Client: The target is the Microcin J25-processing protein McjB C-terminal domain-containing protein from Campylobacterota.

Target sequence: MIQKFKKFTKLSSEEKKLFMEAYYTLGKMRAAILTVSFKRLTRSLEHVAKKKELVKLGEEEMKTAKMVGQAILRASAYTPWESACLAQSLTAQKMLQKRGIPGVFYLGAAKDEESKEKMKAHAWSQCGDAIITGAGGHEEFTVLSVFGWK

Starting minibinder: SMQERREKIVRFLRQAIESLPEGDRAFVIGIFLWFIEEDPSEDKELVRMILELFMEILDELARKGIQPVQVKELKEMVRRLMREVS

Backbone model:
Amino acid sequence: MIQKFKKFTKLSSEEKKLFMEAYYTLGKMRAAILTVSFKRLTRSLEHVAKKKELVKLGEEEMKTAKMVGQAILRASAYTPWESACLAQSLTAQKMLQKRGIPGVFYLGAAKDEESKEKMKAHAWSQCGDAIITGAGGHEEFTVLSVFGWK
Amino acid sequence: SMQERREKIVRFLRQAIESLPEGDRAFVIGIFLWFIEEDPSEDKELVRMILELFMEILDELARKGIQPVQVKELKEMVRRLMREVS
Repeated sequence: MIQKFKKFTKLSSEEKKLFMEAYYTLGKMRAAILTVSFKRLTRSLEHVAKKKELVKLGEEEMKTAKMVGQAILRASAYTPWESACLAQSLTAQKMLQKRGIPGVFYLGAAKDEESKEKMKAHAWSQCGDAIITGAGGHEEFTVLSVFGWK
Repeated sequence: SMQERREKIVRFLRQAIESLPEGDRAFVIGIFLWFIEEDPSEDKELVRMILELFMEILDELARKGIQPVQVKELKEMVRRLMREVS
């Protein structure tokens, strides 16, 4: 508890604001995934089947995207509910779209490490050349679908 | 055989969806239905088999009361696409 409090107080004012926004948005997206229609959740997304290269972002856009990703990761450690990779990806989309920063999220599949007879799925998001949410092991997943926002 | 290939694809898709928490399965099914609607496969029998899989999973979610708004919406979409494949 004291260690976590000390880490929070070291964040800049901007980082603290992003943390609070990410915390609120994760809760909102968790609730929306469970209760809101698919059509409403995906209204602002576009199916991007074959995007080879993402839109290059400027230095300030890339900095902001990475800060949003860090804020989401920090916030997910403190939520009283499970923050699954899908909720994190949708949160990234909402926060970045609000700021006019384009990106994509992916849905992929891979073999389960504990039971190699079974498959597992994962979602992750990307802006420019950076993975914003769902990093760590995403390379082992085969991409099934790509969705973009503007 | 062609049928064996179709059965492998459907088994792969089931396993991938069932690896997700139950609260995420309907949304992912919705994503695949959106893809099927926009770019339907020429293999109508495979599409029919996939739609049957999705209905099975959605029916199970409905029986458990999981994501009732999305499940109802997506079941209607599955029924519509099934008629189009017939």

Consultant: All structures and binding changes here are computed predictions, not measurements.

Client: What does F27L+G30M do to the starting binder?

Consultant: It is predicted to bind far more weakly. Binder F27, in helix 2, rests against target F38, L41, T42, L86 and L90, while G30 just grazes target F38. The variant cannot be placed reliably, but leucine may underfill that hydrophobic patch, or methionine may crowd it. The start remains the baseline.

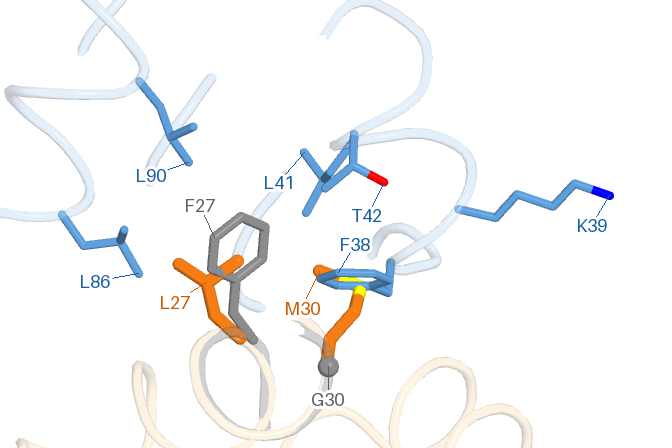
F27L+G30M is overlaid on the starting pose, with old side chains gray, new ones orange and target residues, including F38, L86 and L90, blue. Only one of the repeated predictions is pictured each time, with dashes for its possible hydrogen bonds; the text follows the consensus of the predictions, so the two can differ.

Client: What about S19Y+Q70Y?

Consultant: Computed binding goes down. Binder S19 hydrogen-bonds to the target backbone at A121, and binder Q70 does so at I33 and V36. The new pose is uncertain, but tyrosines may be too bulky to preserve those bonds.

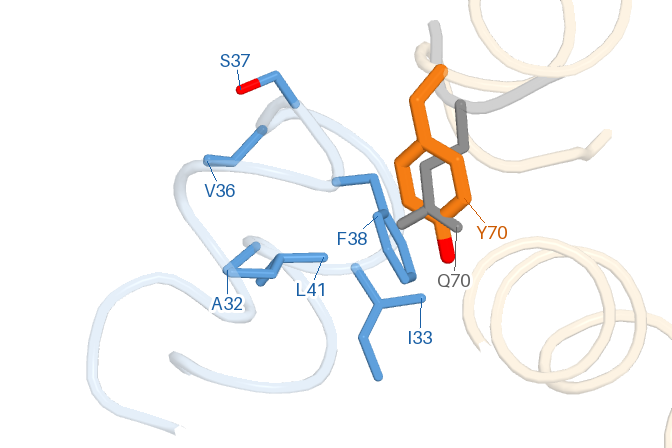
Q70Y is shown beside target I33, V36 and S37.

Client: And A16M+E73P?

Consultant: That underperforms in silico, with no dependable pose. Binder A16 brushes target A109, M119 and A121, and binder E73 hydrogen-bonds to the backbone of target F38 and K39. Proline cannot replace those bonds and may distort helix 4, while methionine may lack room.

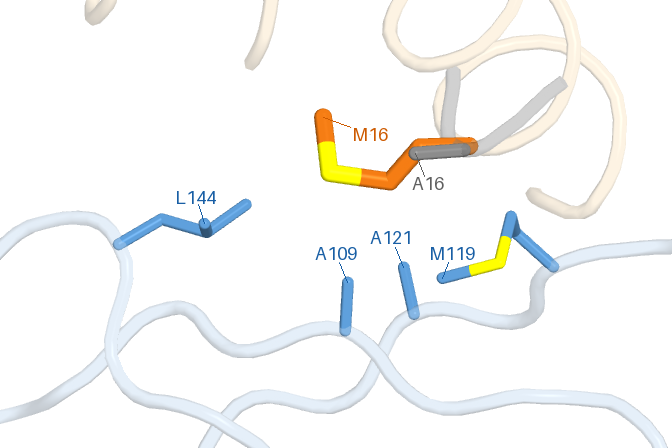
A16M appears with target A109, M119 and A121.

Client: How does S19L+E38D fare?

Consultant: The modelled interface deteriorates sharply, and the placement is unclear. Leucine has no hydroxyl, so it plausibly forfeits binder S19's bond to target A121. Binder E38 only skims target H47, though shortening it could matter too.

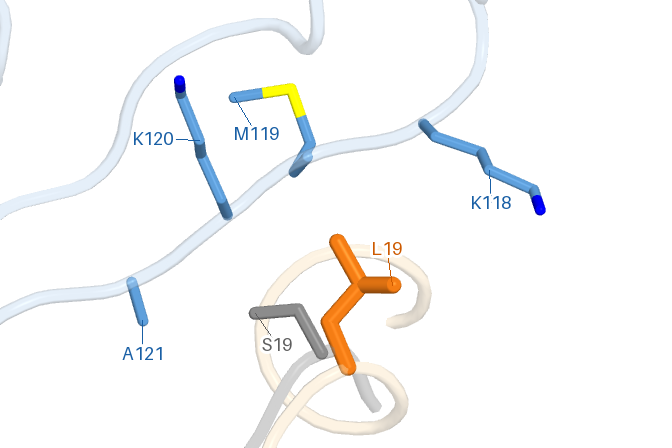
S19L is drawn near target K120 and A121.

Client: What happens with E38S+V69N?

Consultant: Computed binding goes down steeply. Binder V69 lies against target S37, and binder E38 is at the fringe of target H47. Asparagine may suit helix 4 poorly, but without a reliable pose these modest contacts do not explain so large a drop.

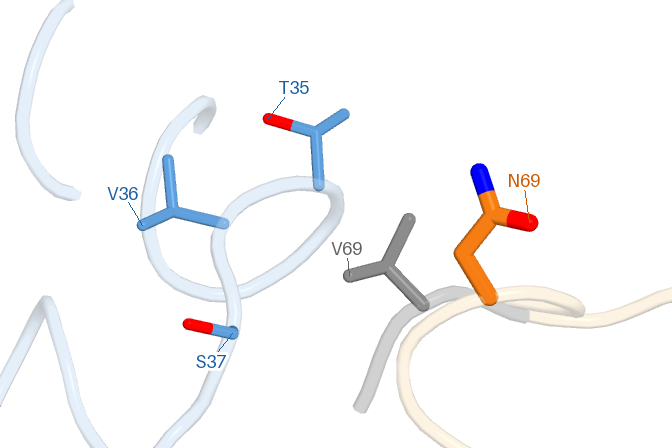
V69N is shown with target T35, V36 and S37.

Client: And W34G+E73A?

Consultant: It underperforms badly in silico and has no clear pose. Binder W34 spans target F38, T42, L45, E46 and F147. Glycine removes that broad ring and tends to loosen helices, while alanine removes binder E73's hydrogen-bonding carboxylate. Either could be responsible.

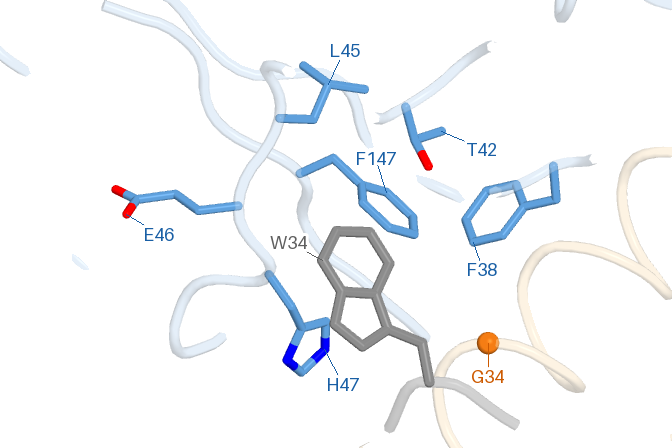
W34G appears among target F38, T42, L45 and F147.

Client: What does G30S+F35H give?

Consultant: Much weaker predicted binding. Binder G30 lies near target F38, and binder F35 leans on target H47. Even serine might crowd the glycine site, but the variant's contacts are uncertain and this trial does not separate the mutations.

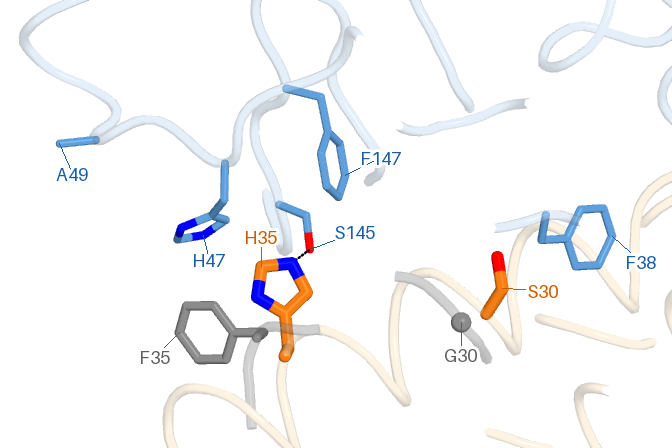
G30S+F35H is shown with target F38, H47 and S145.

Client: What about F27L alone?

Consultant: The modelled interface deteriorates. No trustworthy pose emerges, but leucine probably covers the patch around target F38, L86 and L90 less fully than phenylalanine. The loss is smaller than with F27L+G30M, suggesting that G30M adds its own cost there.

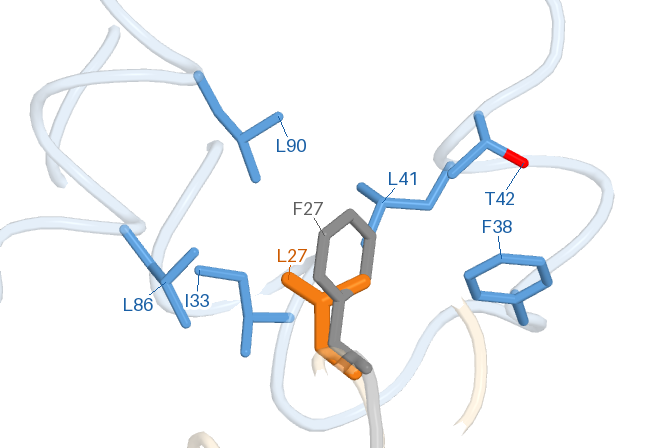
F27L is drawn with target F38, L41, L86 and L90.

Client: How about E38N+Q67Y?

Consultant: It is predicted to bind much more weakly, in an uncertain orientation. Binder Q67, in a loop, hydrogen-bonds to the backbone of target I33 and touches target L34. Tyrosine may not reproduce that geometry, though the mutation near target H47 could contribute.

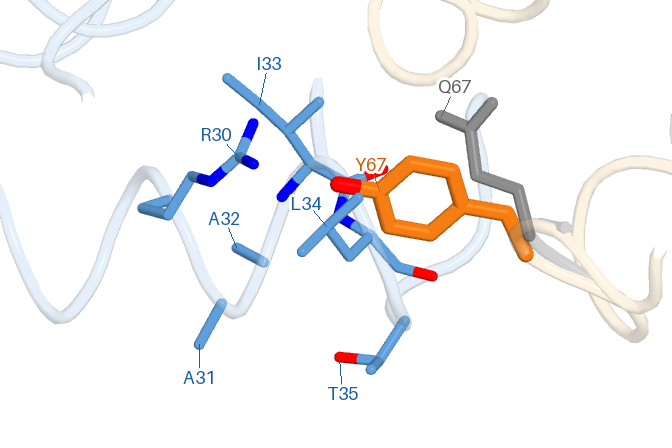
Q67Y is overlaid on the baseline pose near target I33 and L34.

Client: And F27W+F35Y?

Consultant: Computed binding falls a long way, leaving no dependable pose. Both rings grow. Tryptophan may overfill binder F27's site by target F38 and L86, and tyrosine adds a hydroxyl that may fit poorly near target H47.

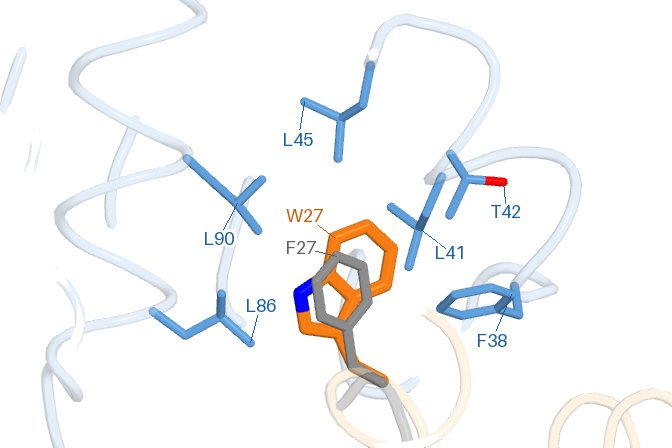
F27W appears with target F38, T42, L86 and L90.

Client: What does E42K do?

Consultant: Predicted binding is essentially unchanged. Neither glutamate nor lysine at this binder loop position keeps contact with the target. Binder P21 gains a contact with target E82, to no evident benefit, so the start is still the baseline.

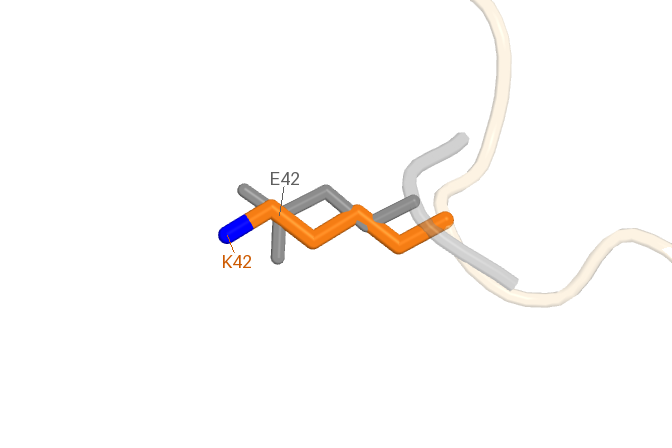
E42K is shown with no target residue close enough to draw.

Client: How does I31L fare?

Consultant: It outperforms the start by a wide margin in silico and becomes the baseline. Binder I31, in helix 2, touches target F38 and F147; leucine keeps both and also reaches target F105. The side chains are the same size, so branching farther from the backbone probably fits this aromatic cluster better. Leucine also favors helices.

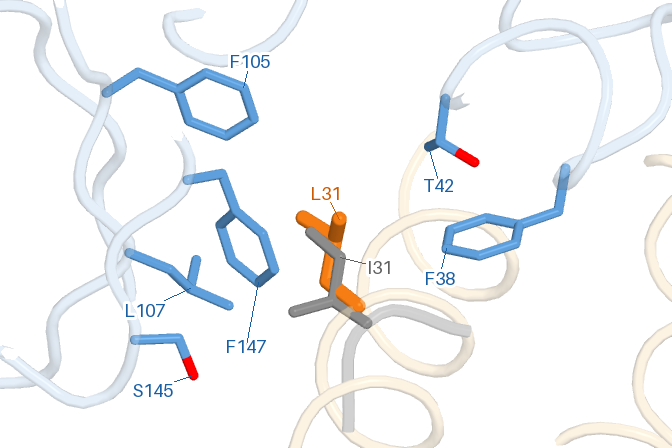
I31L is drawn among target F38, F105 and F147.

Client: From there, what about A16W+L31F?

Consultant: The modelled interface deteriorates greatly, so binder A16 and L31 stay. The tryptophan reaches target L107 and L144 and bonds to the backbone of target G108, while the phenylalanine adds target T42, L45 and L107. However, binder S19, F27 and V28 lose their contacts with target K120, T42 and L107, respectively. The larger rings may gain their contacts by displacing neighbors.

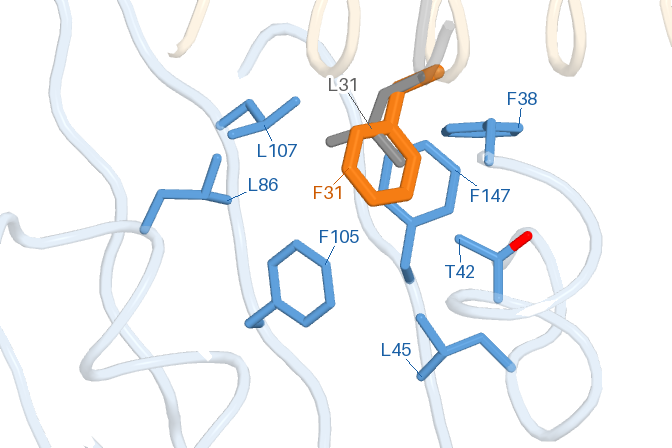
L31F appears with target F38, F105, L107 and F147.

Client: And F32L+D39E?

Consultant: Computed binding goes up, and both join the baseline. Leucine keeps binder F32's contacts with target L107 and L144. The longer glutamate reaches target H47, whereas aspartate has no steady partner. Binder E38 also settles against that histidine, binder F35 shifts from it to target S145, and binder V28 gains target L86. Extra reach may be what helps, but neither mutation is tested alone.

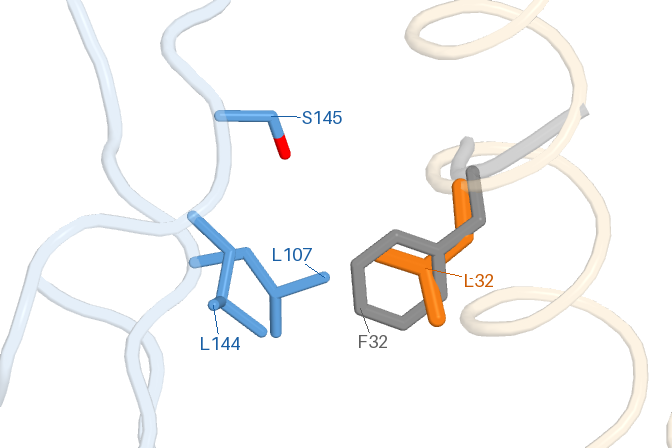
F32L is shown beside target L107, L144 and S145.

Client: What happens with F35L+E39Y?

Consultant: It underperforms the baseline in silico and is set aside. Leucine touches target H47 as well as S145, and tyrosine stays against that histidine, but binder V28 loses target L86. The contacts explain little, though losing an acidic group near the histidine might matter.

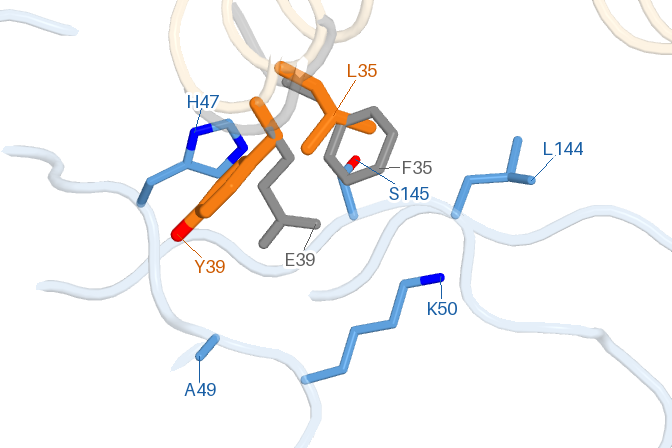
F35L+E39Y is drawn near target H47 and S145.

Client: How about A16F+Q67M?

Consultant: It is predicted to bind far more weakly, so neither is kept. Phenylalanine extends to target L107 and L144, but binder Q15 and S19 lose their bonds to the target backbone at M119 and A121. Methionine touches target I33 and L34 without glutamine's hydrogen bond. As with A16W, bulk may push helix 1 out of position, though neither trial isolates that effect.

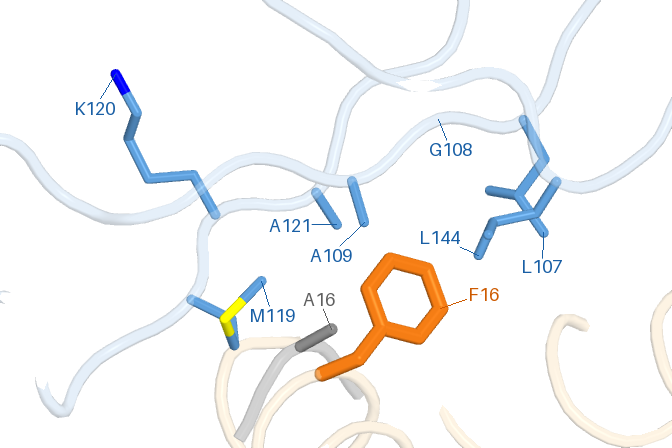
A16F appears with target L107, A109, A121 and L144.

Client: What does V28M+F35H give?

Consultant: The modelled interface improves, making this the baseline. Where phenylalanine simply touches target S145, histidine hydrogen-bonds to both target H47 and S145. Methionine trades valine's contacts with target L86 and L107 for A121. Binder F27 also gains target I33, while binder L32 loses target L144. The new bonds plausibly suit this polar edge, but F35H is also part of the much poorer G30S+F35H, so its value may depend on its surroundings.

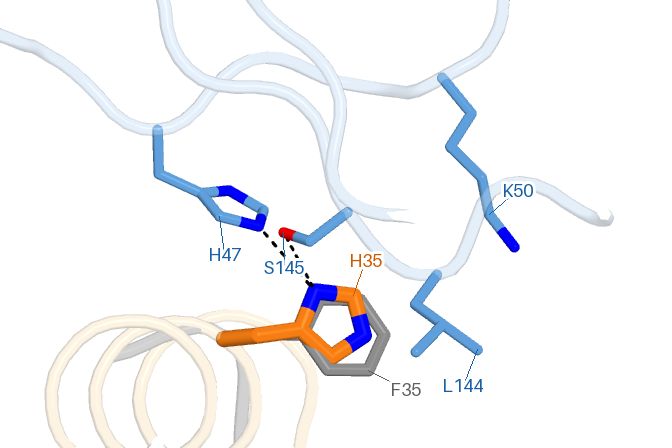
F35H is shown with target H47 and S145.

Client: And R5E+K8R?

Consultant: Computed binding stays about level, and the baseline stands. Neither of these helix 1 positions steadily contacts the target before or after, which probably explains why even a charge reversal matters little.

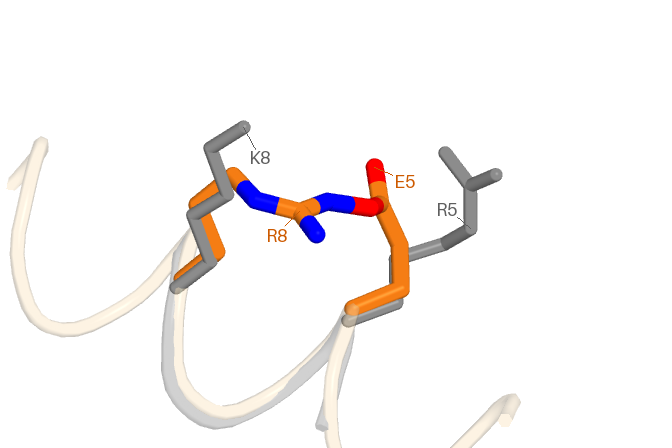
R5E+K8R is shown with no target residue in drawing range.

Client: How does L31V+Q70I fare?

Consultant: It underperforms heavily in silico and is not carried forward. The shorter valine keeps target F38, L107 and F147 but loses F105. Isoleucine touches target F38 but cannot make glutamine's bonds to the backbone of target I33 and V36. Binder F27 also loses target I33, and binder H35 sits less snugly against target S145. Both mutations may contribute.

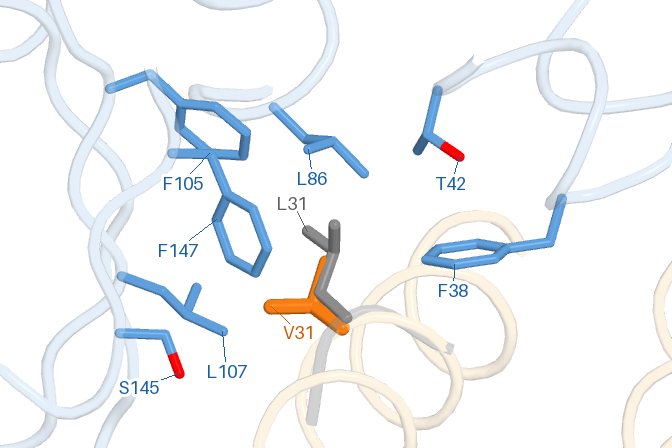
L31V is drawn among target F38, F105, L107 and F147.

Client: Which design is best overall?

Consultant: The one carrying V28M+I31L+F32L+F35H+D39E. It is predicted to bind far more tightly than the start, and its interface is modelled with confidence.

Its sequence: SMQERREKIVRFLRQAIESLPEGDRAFMIGLLLWHIEEEPSEDKELVRMILELFMEILDELARKGIQPVQVKELKEMVRRLMREVS

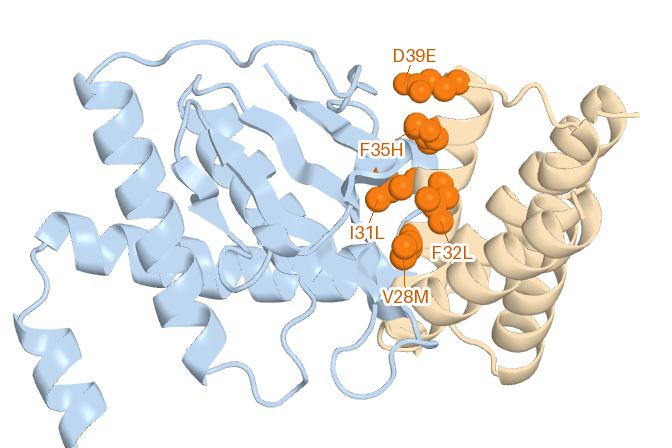
The whole complex shows the target in pale blue and the binder in pale orange, with side chains that differ from the start as orange spheres.

Client: What does this target want from a binder?

Consultant: The predictions favor a closely fitted hydrophobic face on helix 2. Binder F27 supplies a phenyl ring for target F38, L86 and L90, and binder W34 a broad ring across target T42, L45 and F147. Leucine at binder position 31, reaching target F105, is the one gain traceable to a single mutation. Binder M28 and L32 add aliphatic contacts alongside.

Around that face, they favor polar side chains. Binder Q15, S19, Q67, Q70 and E73 hydrogen-bond to the target backbone, while binder H35, E38 and E39 gather at target H47. The evidence for these comes from contacts and paired mutations, so it is less direct.

They disfavor variants that shrink or enlarge binder residues 27 or 31, strip the ring from 34, add bulk at 16 or 30, or trade bonds to the target backbone for hydrophobic contact. Extra contacts appear not to pay when they displace existing ones.